Biochemist: A phenylalanine on a helix stands out at this site, surrounded by glutamates, methionines and a lysine. It belongs to a ubiquitin-like domain-containing protein from Trichoplax.

Target: MFIYIKTSMGKLTRLIVDPSDTIEMVKMKYEFEVGIPSGKQRLVFGGLRLEDEHTLAYYGIQNGKIGHVSSPIEVE

Starting antibody Fv, numbered sequentially along each chain: VH: QVQLQESGPGLVKPSETLSLTCSISGVSSSNYSVSWIRQSPGKGLEWIGYIFYSGKTEYNPSLKSRLTISVDTSKNQFSLKITSVTAADTAVYYCASNGQSNPYLFRYWGQGTPVTVSS VL: EIVLTQSPATLSVSPGGRASLSCRASQSIGSRLSWYQQKPGQAPRLVIYGASLRATDISPRFSGSRSGTDFNLTISRMQSGDFAVYFCQQYYSNPLTFGQGTKLEIK

Predicted complex (target, then binder):
């Protein structure tokens, strides 16, 4: 499935993920794509700060279409 | 596409200075880093150091006293210098990068350049 | 500095078989471990990062795992292009360090 990570400046990056991926794994995938160290990432979805040990499925984060199908996960 | 290429002399005399350059192309911004890594039969793969496009460096402590890594931003060229070389510095030298600010994941590699330290 | 110990030094596998390569870190590094493949005369190629995440365009036949400080690379249904030397690398702290390599050869 796909999700989008949005920066505070509005830039979107698409990630290929699995619902069973932990937030730690998502941060590592994002680091691989854009170079921001995973330890410095604060991911937010729906106003909630995502914790490393939980999965995308735990937070109910679902497949997004390319474009505008789901809310992007934000990096602060 | 990010591409890297090493260049420099393949033969260096003992006690002299090893000097190599790395050219990088295909990066989308100036927010990136280049790393130097060498490979020898005796020591395997050894990280030498990295440099950001800004000129900030980190060196392997084992080489730090003999090591200079620098950048010429006008040419997108990175230089490696190791002074007072010995036979232990004989290796294939690589430059590598992630194409981003991340200096520790080596997504892109040059082909490598062999350097022999010999009289 | 963090020492990475790879085992075995050489592993012989028949084509179509399954290989399991080990890398042990001398201290806790979390999941900050990558695996590289190197064929003769070529530069290393990144295969796995984050202990278990495949790099771009890497076949799902490659998988990585972690148990504490023990890391494994598994290659299923071995193909001719998979016979190479494999190195692990830690990126938890400087200096960055590599394992000594495991040569994966045809049986």

How do they meet?

Structural biologist: That phenylalanine, target F32, lies against heavy R107 and light L46 and Y49. Target E31 hydrogen-bonds to heavy Y104 and forms a salt bridge with light R32. All structures and effects here are computed, with no experimental confirmation. Each trial is compared with the baseline, the best design so far, and its edits are dropped unless it wins.

Biochemist: What do heavy S101R and Y104H with light G50P do?

Structural biologist: They are expected to reduce affinity sharply. No reliable pose emerges, so explanations are tentative. In CDR-H3, histidine may be too short to preserve Y104's bond to target E31.

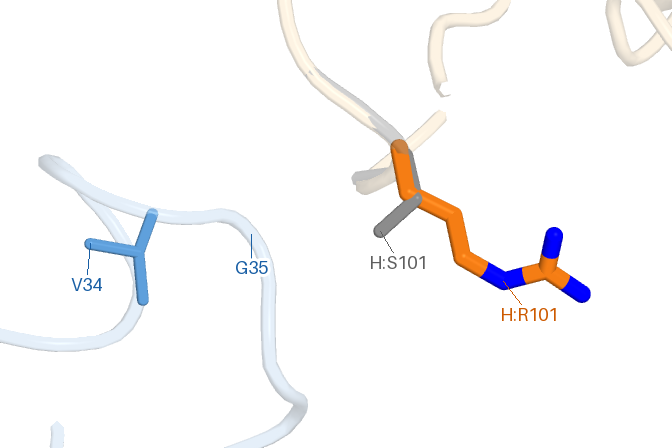
Heavy S101R on the baseline pose near target V34 and G35, with old side chains gray, new ones orange and target residues blue. Throughout, dashed lines are the polar contacts of just the one model drawn; the text counts only contacts that most of the models share.

Biochemist: And heavy S101L and N102Y with light Y49R?

Structural biologist: A large predicted loss, with the pose unresolved. Framework residue Y49 rests on target K29 and F32, and arginine would bring positive charge beside that lysine.

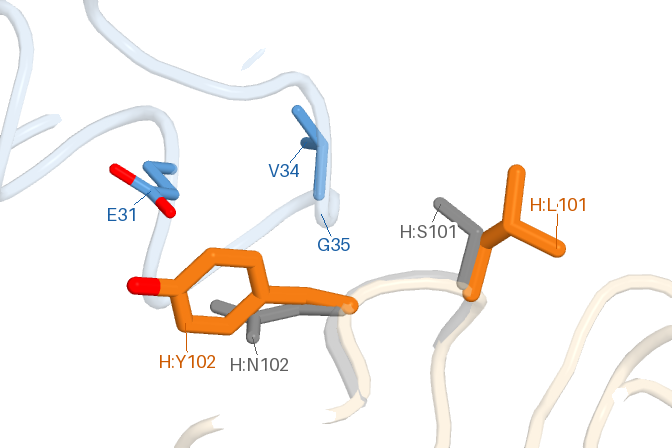
Heavy N102Y and S101L on the baseline pose, near target E31, V34 and G35.

Biochemist: What about heavy S101Y and L105W with light T56I?

Structural biologist: Affinity is expected to fall steeply. The original residues only graze target V34, G35 or F32. Bulkier ones might crowd them, but the placement is too uncertain to tell.

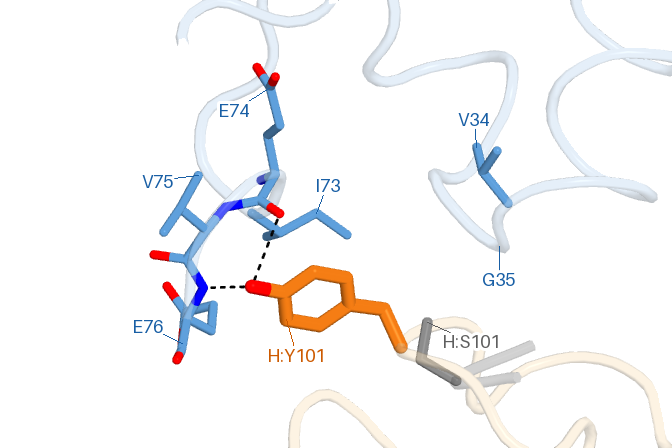
Heavy S101Y with target V34, G35 and I73 to E76.

Biochemist: Heavy Q100E with heavy Y104R?

Structural biologist: The pair is expected to reduce affinity, and gives no dependable pose. Q100 lies against target V34, so glutamate could face repulsion from neighbouring E33. Arginine also removes the ring that covers E31.

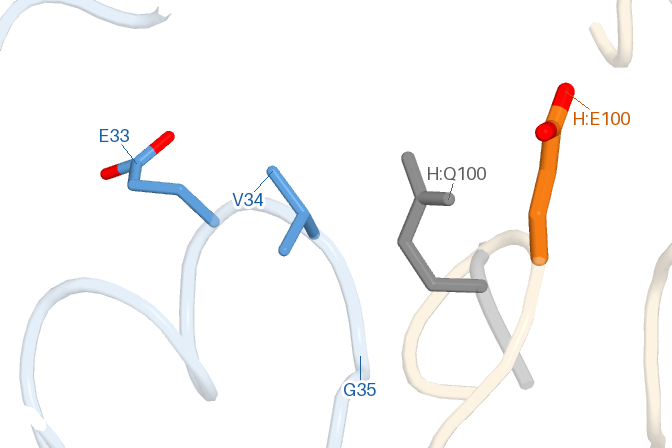
Heavy Q100E on the baseline pose, beside target E33, V34 and G35.

Biochemist: How do heavy S101R, light G50D and light L53Y fare?

Structural biologist: Predicted affinity drops greatly, without a clear pose. In CDR-L2, G50 skims target M28 while L53 leans on M28 and K29. Larger, more polar replacements may fit that patch poorly.

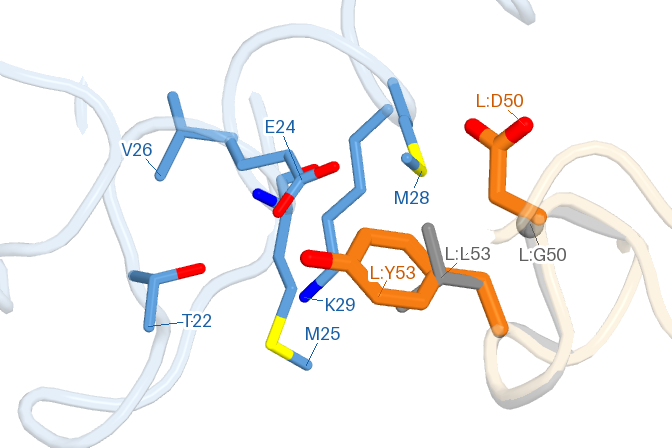
Light L53Y and G50D on the baseline pose, near target E24, M25, M28 and K29.

Biochemist: Next, heavy Q100S and R107A with light T56R?

Structural biologist: These are expected to leave affinity about unchanged, so the baseline stays. S100 trades packing on target V34 for a hydrogen bond to E33's backbone. A107 only brushes F32, and R56 makes no lasting contact. Perhaps in compensation, heavy N98 settles against F32, while heavy S101 and N102 bond to the backbone of V34 and E31, respectively.

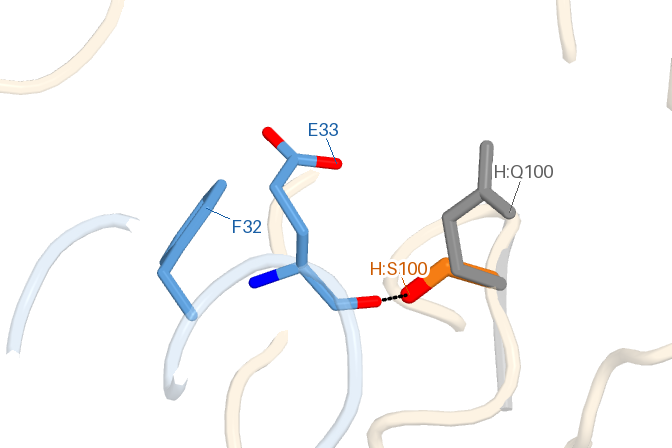
Heavy Q100S near target F32 and E33, with the old binder laid onto the new pose.

Biochemist: Heavy N98I and Y104L with light Y49N?

Structural biologist: They are expected to reduce affinity greatly, and the pose is uncertain. Isoleucine and leucine side chains cannot replace N98's hydrogen bond to the target F32 backbone or Y104's to E31.

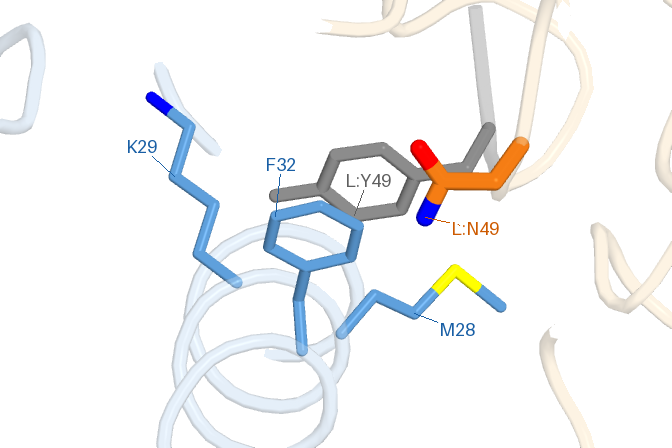
Light Y49N with target M28, K29 and F32.

Biochemist: What follows from heavy N102T and R107Q with light G50E?

Structural biologist: A steep predicted decline, with no trustworthy pose. The edits disturb contacts with target G35, F32 and M28. Since a variant lacking R107 holds level, losing that arginine may not be the cause.

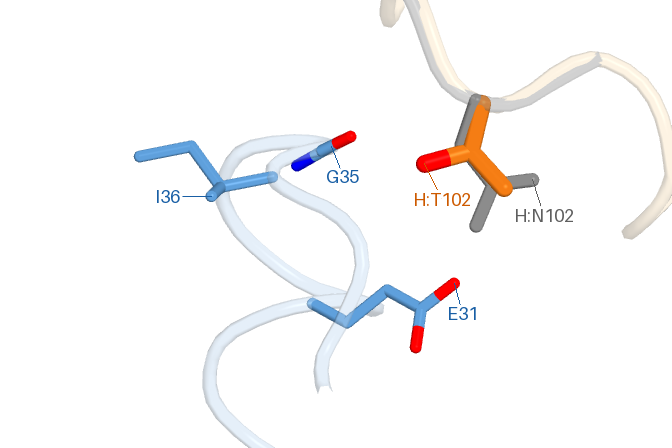
Heavy N102T on the baseline pose, near target E31, G35 and I36.

Biochemist: And light S31V, Y49R and G50S?

Structural biologist: Much weaker binding is expected, and no pose is convincing. S31 and G50 border target M28, and Y49's ring is again taken from F32. Their separate effects are unknown.

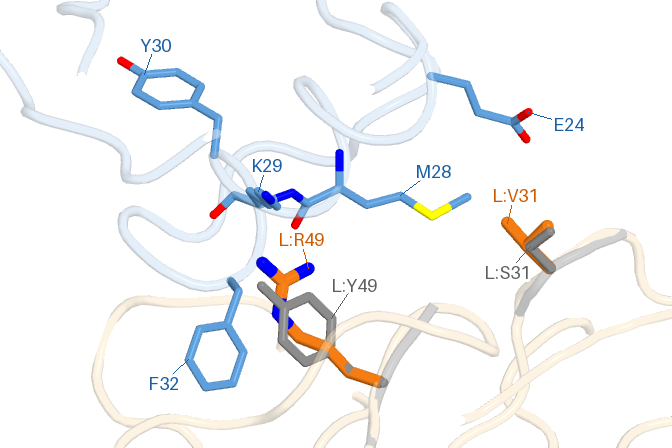
Light Y49R and S31V on the baseline pose, near target E24, M28, K29 and F32.

Biochemist: Heavy Y104R and R107M with light R32Y?

Structural biologist: This trial is expected to reduce affinity heavily. The pose is undetermined, but both of target E31's partners change, and tyrosine cannot form light R32's salt bridge.

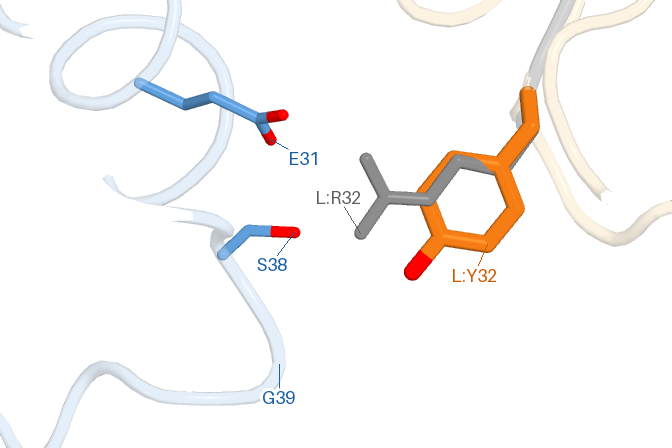
Light R32Y on the baseline pose, beside target E31, S38 and G39.

Biochemist: What of heavy R107N with light Y49L?

Structural biologist: Expected affinity falls a long way, with no settled pose. Both original residues press on target F32, and leucine, though hydrophobic, may not substitute for a flat ring.

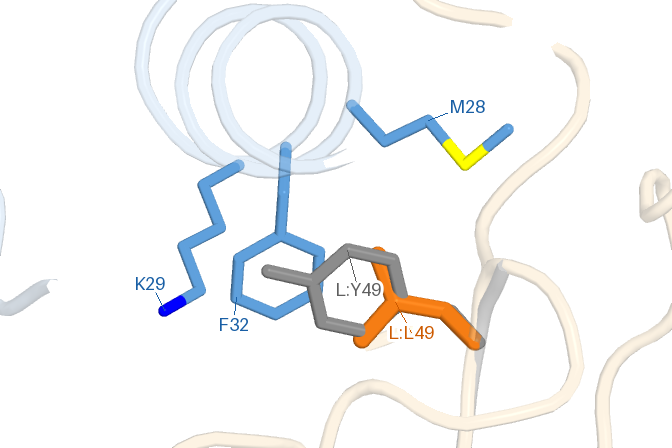
Light Y49L on the baseline pose, near target M28, K29 and F32.

Biochemist: How about heavy G99K with light A55P?

Structural biologist: Together they are expected to enhance affinity, and they become the baseline. In CDR-L2, alanine only grazes target F32, whereas proline packs against it, plausibly completing a nonpolar pocket. K99, like the glycine, has no stable contact, though heavy N102 gains a bond to E31's backbone. Neither edit is tested alone.

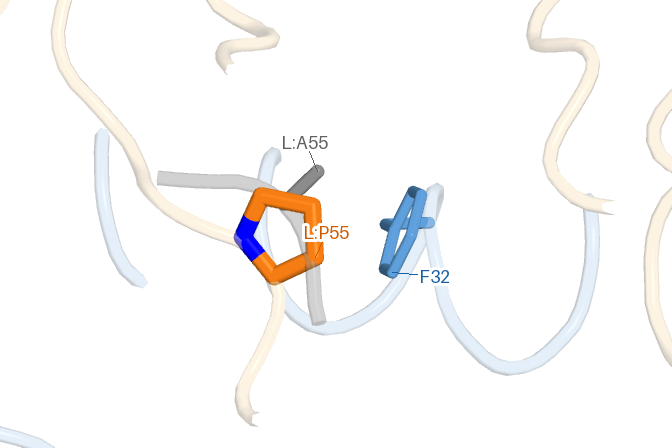
Light A55P with target F32.

Biochemist: On that baseline, heavy N102L with light S31K and L96P?

Structural biologist: They are expected to enhance affinity greatly, and all are carried forward. The pose shifts. Heavy 102 gives up target G35 and its bond to E31's backbone, and as leucine packs on E31 and F32. In CDR-L1, light 31 leaves M28 for a salt bridge with E24. Heavy K99 now lies against V34 and G35, and heavy S101 bonds to E31, while heavy Q100 loses V34 and Y104 loses E31. Added nonpolar cover and charge pairing may both help. Light 96 has no steady contact before or after, so its role is unexplained.

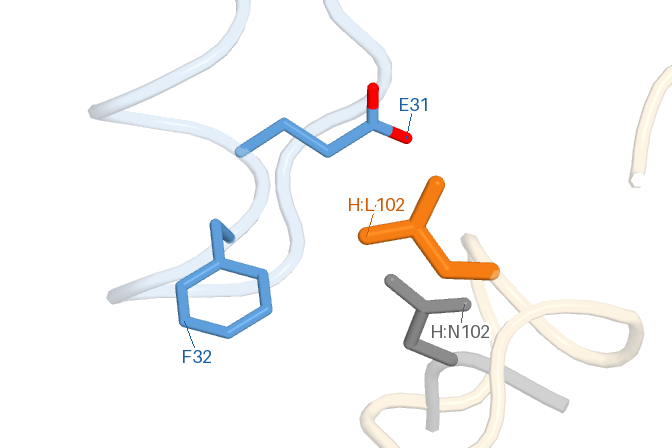
Heavy N102L with target E31 and F32, the old binder laid onto the new pose.

Biochemist: Then heavy S101A with light Y49N?

Structural biologist: A large loss of affinity is predicted, without a reliable pose. Baseline S101 hydrogen-bonds to target E31 and the G35 backbone, and rests on P37. Alanine lacks its hydroxyl, and asparagine removes the ring beside F32.

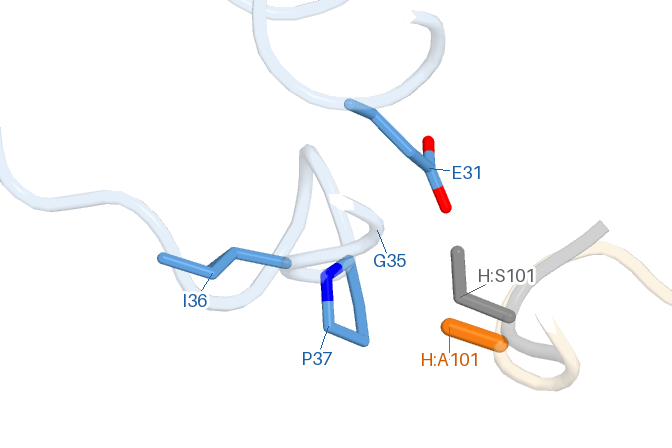
Heavy S101A on the baseline pose, near target E31, G35, I36 and P37.

Biochemist: Light K31R, Y49W and T56D?

Structural biologist: They are expected to reduce affinity sharply. R31 keeps the charge but loses the bridge to target E24, merely brushing M28. W49 packs on K29 as well as F32, yet light P55 loses its F32 packing. Position 56 goes from grazing I16 to placing a negative charge near E33, which is probably repulsive.

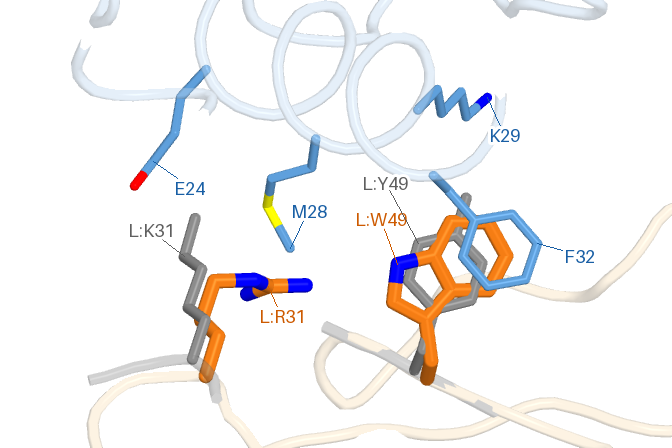
Light Y49W and K31R with target E24, M28, K29 and F32.

Biochemist: What happens with heavy N31S and L102N?

Structural biologist: Predicted affinity falls markedly. In CDR-H1, position 31 loses a faint touch on target V34. N102 only skims E31, suggesting that leucine's packing on E31 and F32 matters. Heavy K99 leaves V34 and G35, and heavy S101's bond moves to E31's backbone. Light K31 gains M28 and light R32 bridges to E31, apparently without compensating.

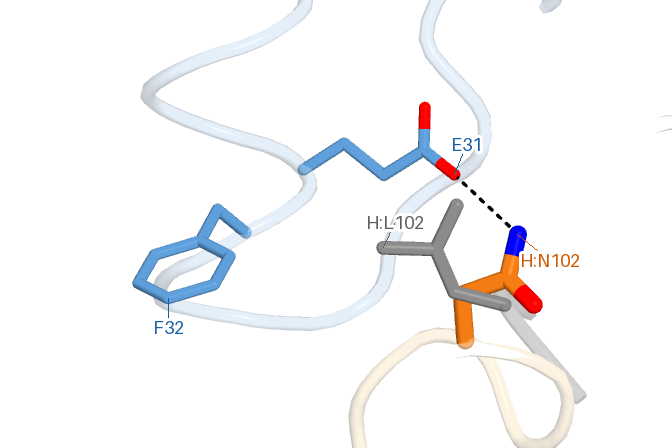
Heavy L102N with target E31 and F32.

Biochemist: And heavy S101N with light Y49D?

Structural biologist: These too are expected to reduce affinity greatly, leaving the pose unclear. Asparagine may not reproduce serine's bonds to target E31 and G35, and aspartate puts charge against nonpolar F32.

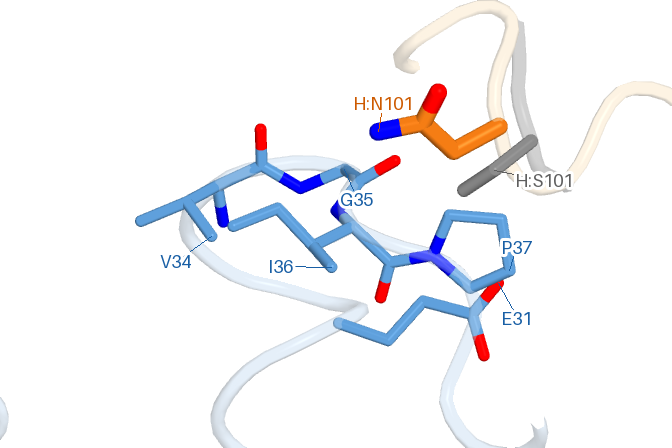
Heavy S101N on the baseline pose, near target E31 and V34 to P37.

Biochemist: Heavy N31R with heavy L102I?

Structural biologist: Binding is expected to be far weaker. R31, replacing an asparagine that grazes target V34, bonds to E74's backbone and packs on V75. I102 keeps E31 but misses F32, perhaps because it branches closer to the backbone. Heavy K99 loses V34 and heavy S101 its E31 bond, although light K31 again gains M28 and light R32 its E31 bridge.

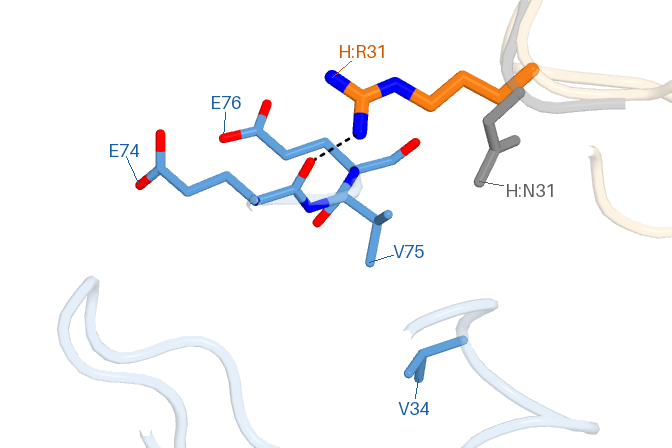
Heavy N31R with target V34, E74, V75 and E76.

Biochemist: Which design comes out best?

Structural biologist: The one carrying heavy G99K and N102L with light S31K, A55P and L96P. Its expected affinity is far above the start's, with moderate confidence in the interface.

Final sequence: VH: QVQLQESGPGLVKPSETLSLTCSISGVSSSNYSVSWIRQSPGKGLEWIGYIFYSGKTEYNPSLKSRLTISVDTSKNQFSLKITSVTAADTAVYYCASNKQSLPYLFRYWGQGTPVTVSS VL: EIVLTQSPATLSVSPGGRASLSCRASQSIGKRLSWYQQKPGQAPRLVIYGASLRPTDISPRFSGSRSGTDFNLTISRMQSGDFAVYFCQQYYSNPPTFGQGTKLEIK

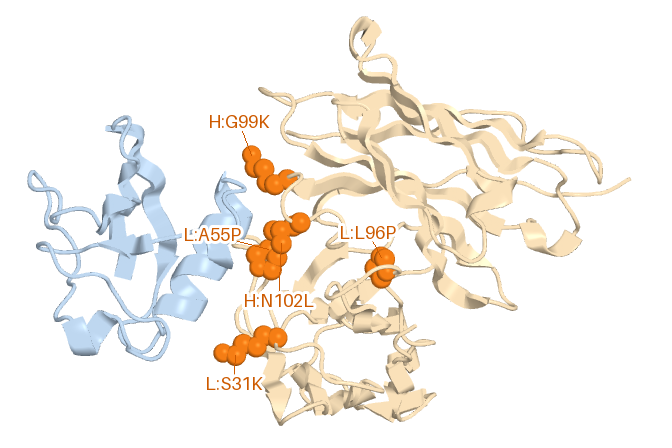
The final complex, target pale blue and binder pale orange, with side chains that differ from the start as orange spheres.

Biochemist: So what does this target want?

Structural biologist: The predictions favor enclosing target F32 with nonpolar surfaces: heavy L102 and L105, and light L46, Y49 and P55. Heavy R107 also packs there and bonds to its backbone, but seems more replaceable. Around that core they favor a small hydroxyl at heavy 101 for E31 and G35, a long side chain at heavy 99 along V34 and G35, lysine at light 31 for E24, and leucine at light 53 over M28 and K29.

They disfavor replacing light Y49 or heavy S101, swapping heavy L102 for asparagine or isoleucine, and placing an acid near target E33. Because the edits always come in groups, each single-position preference remains an inference.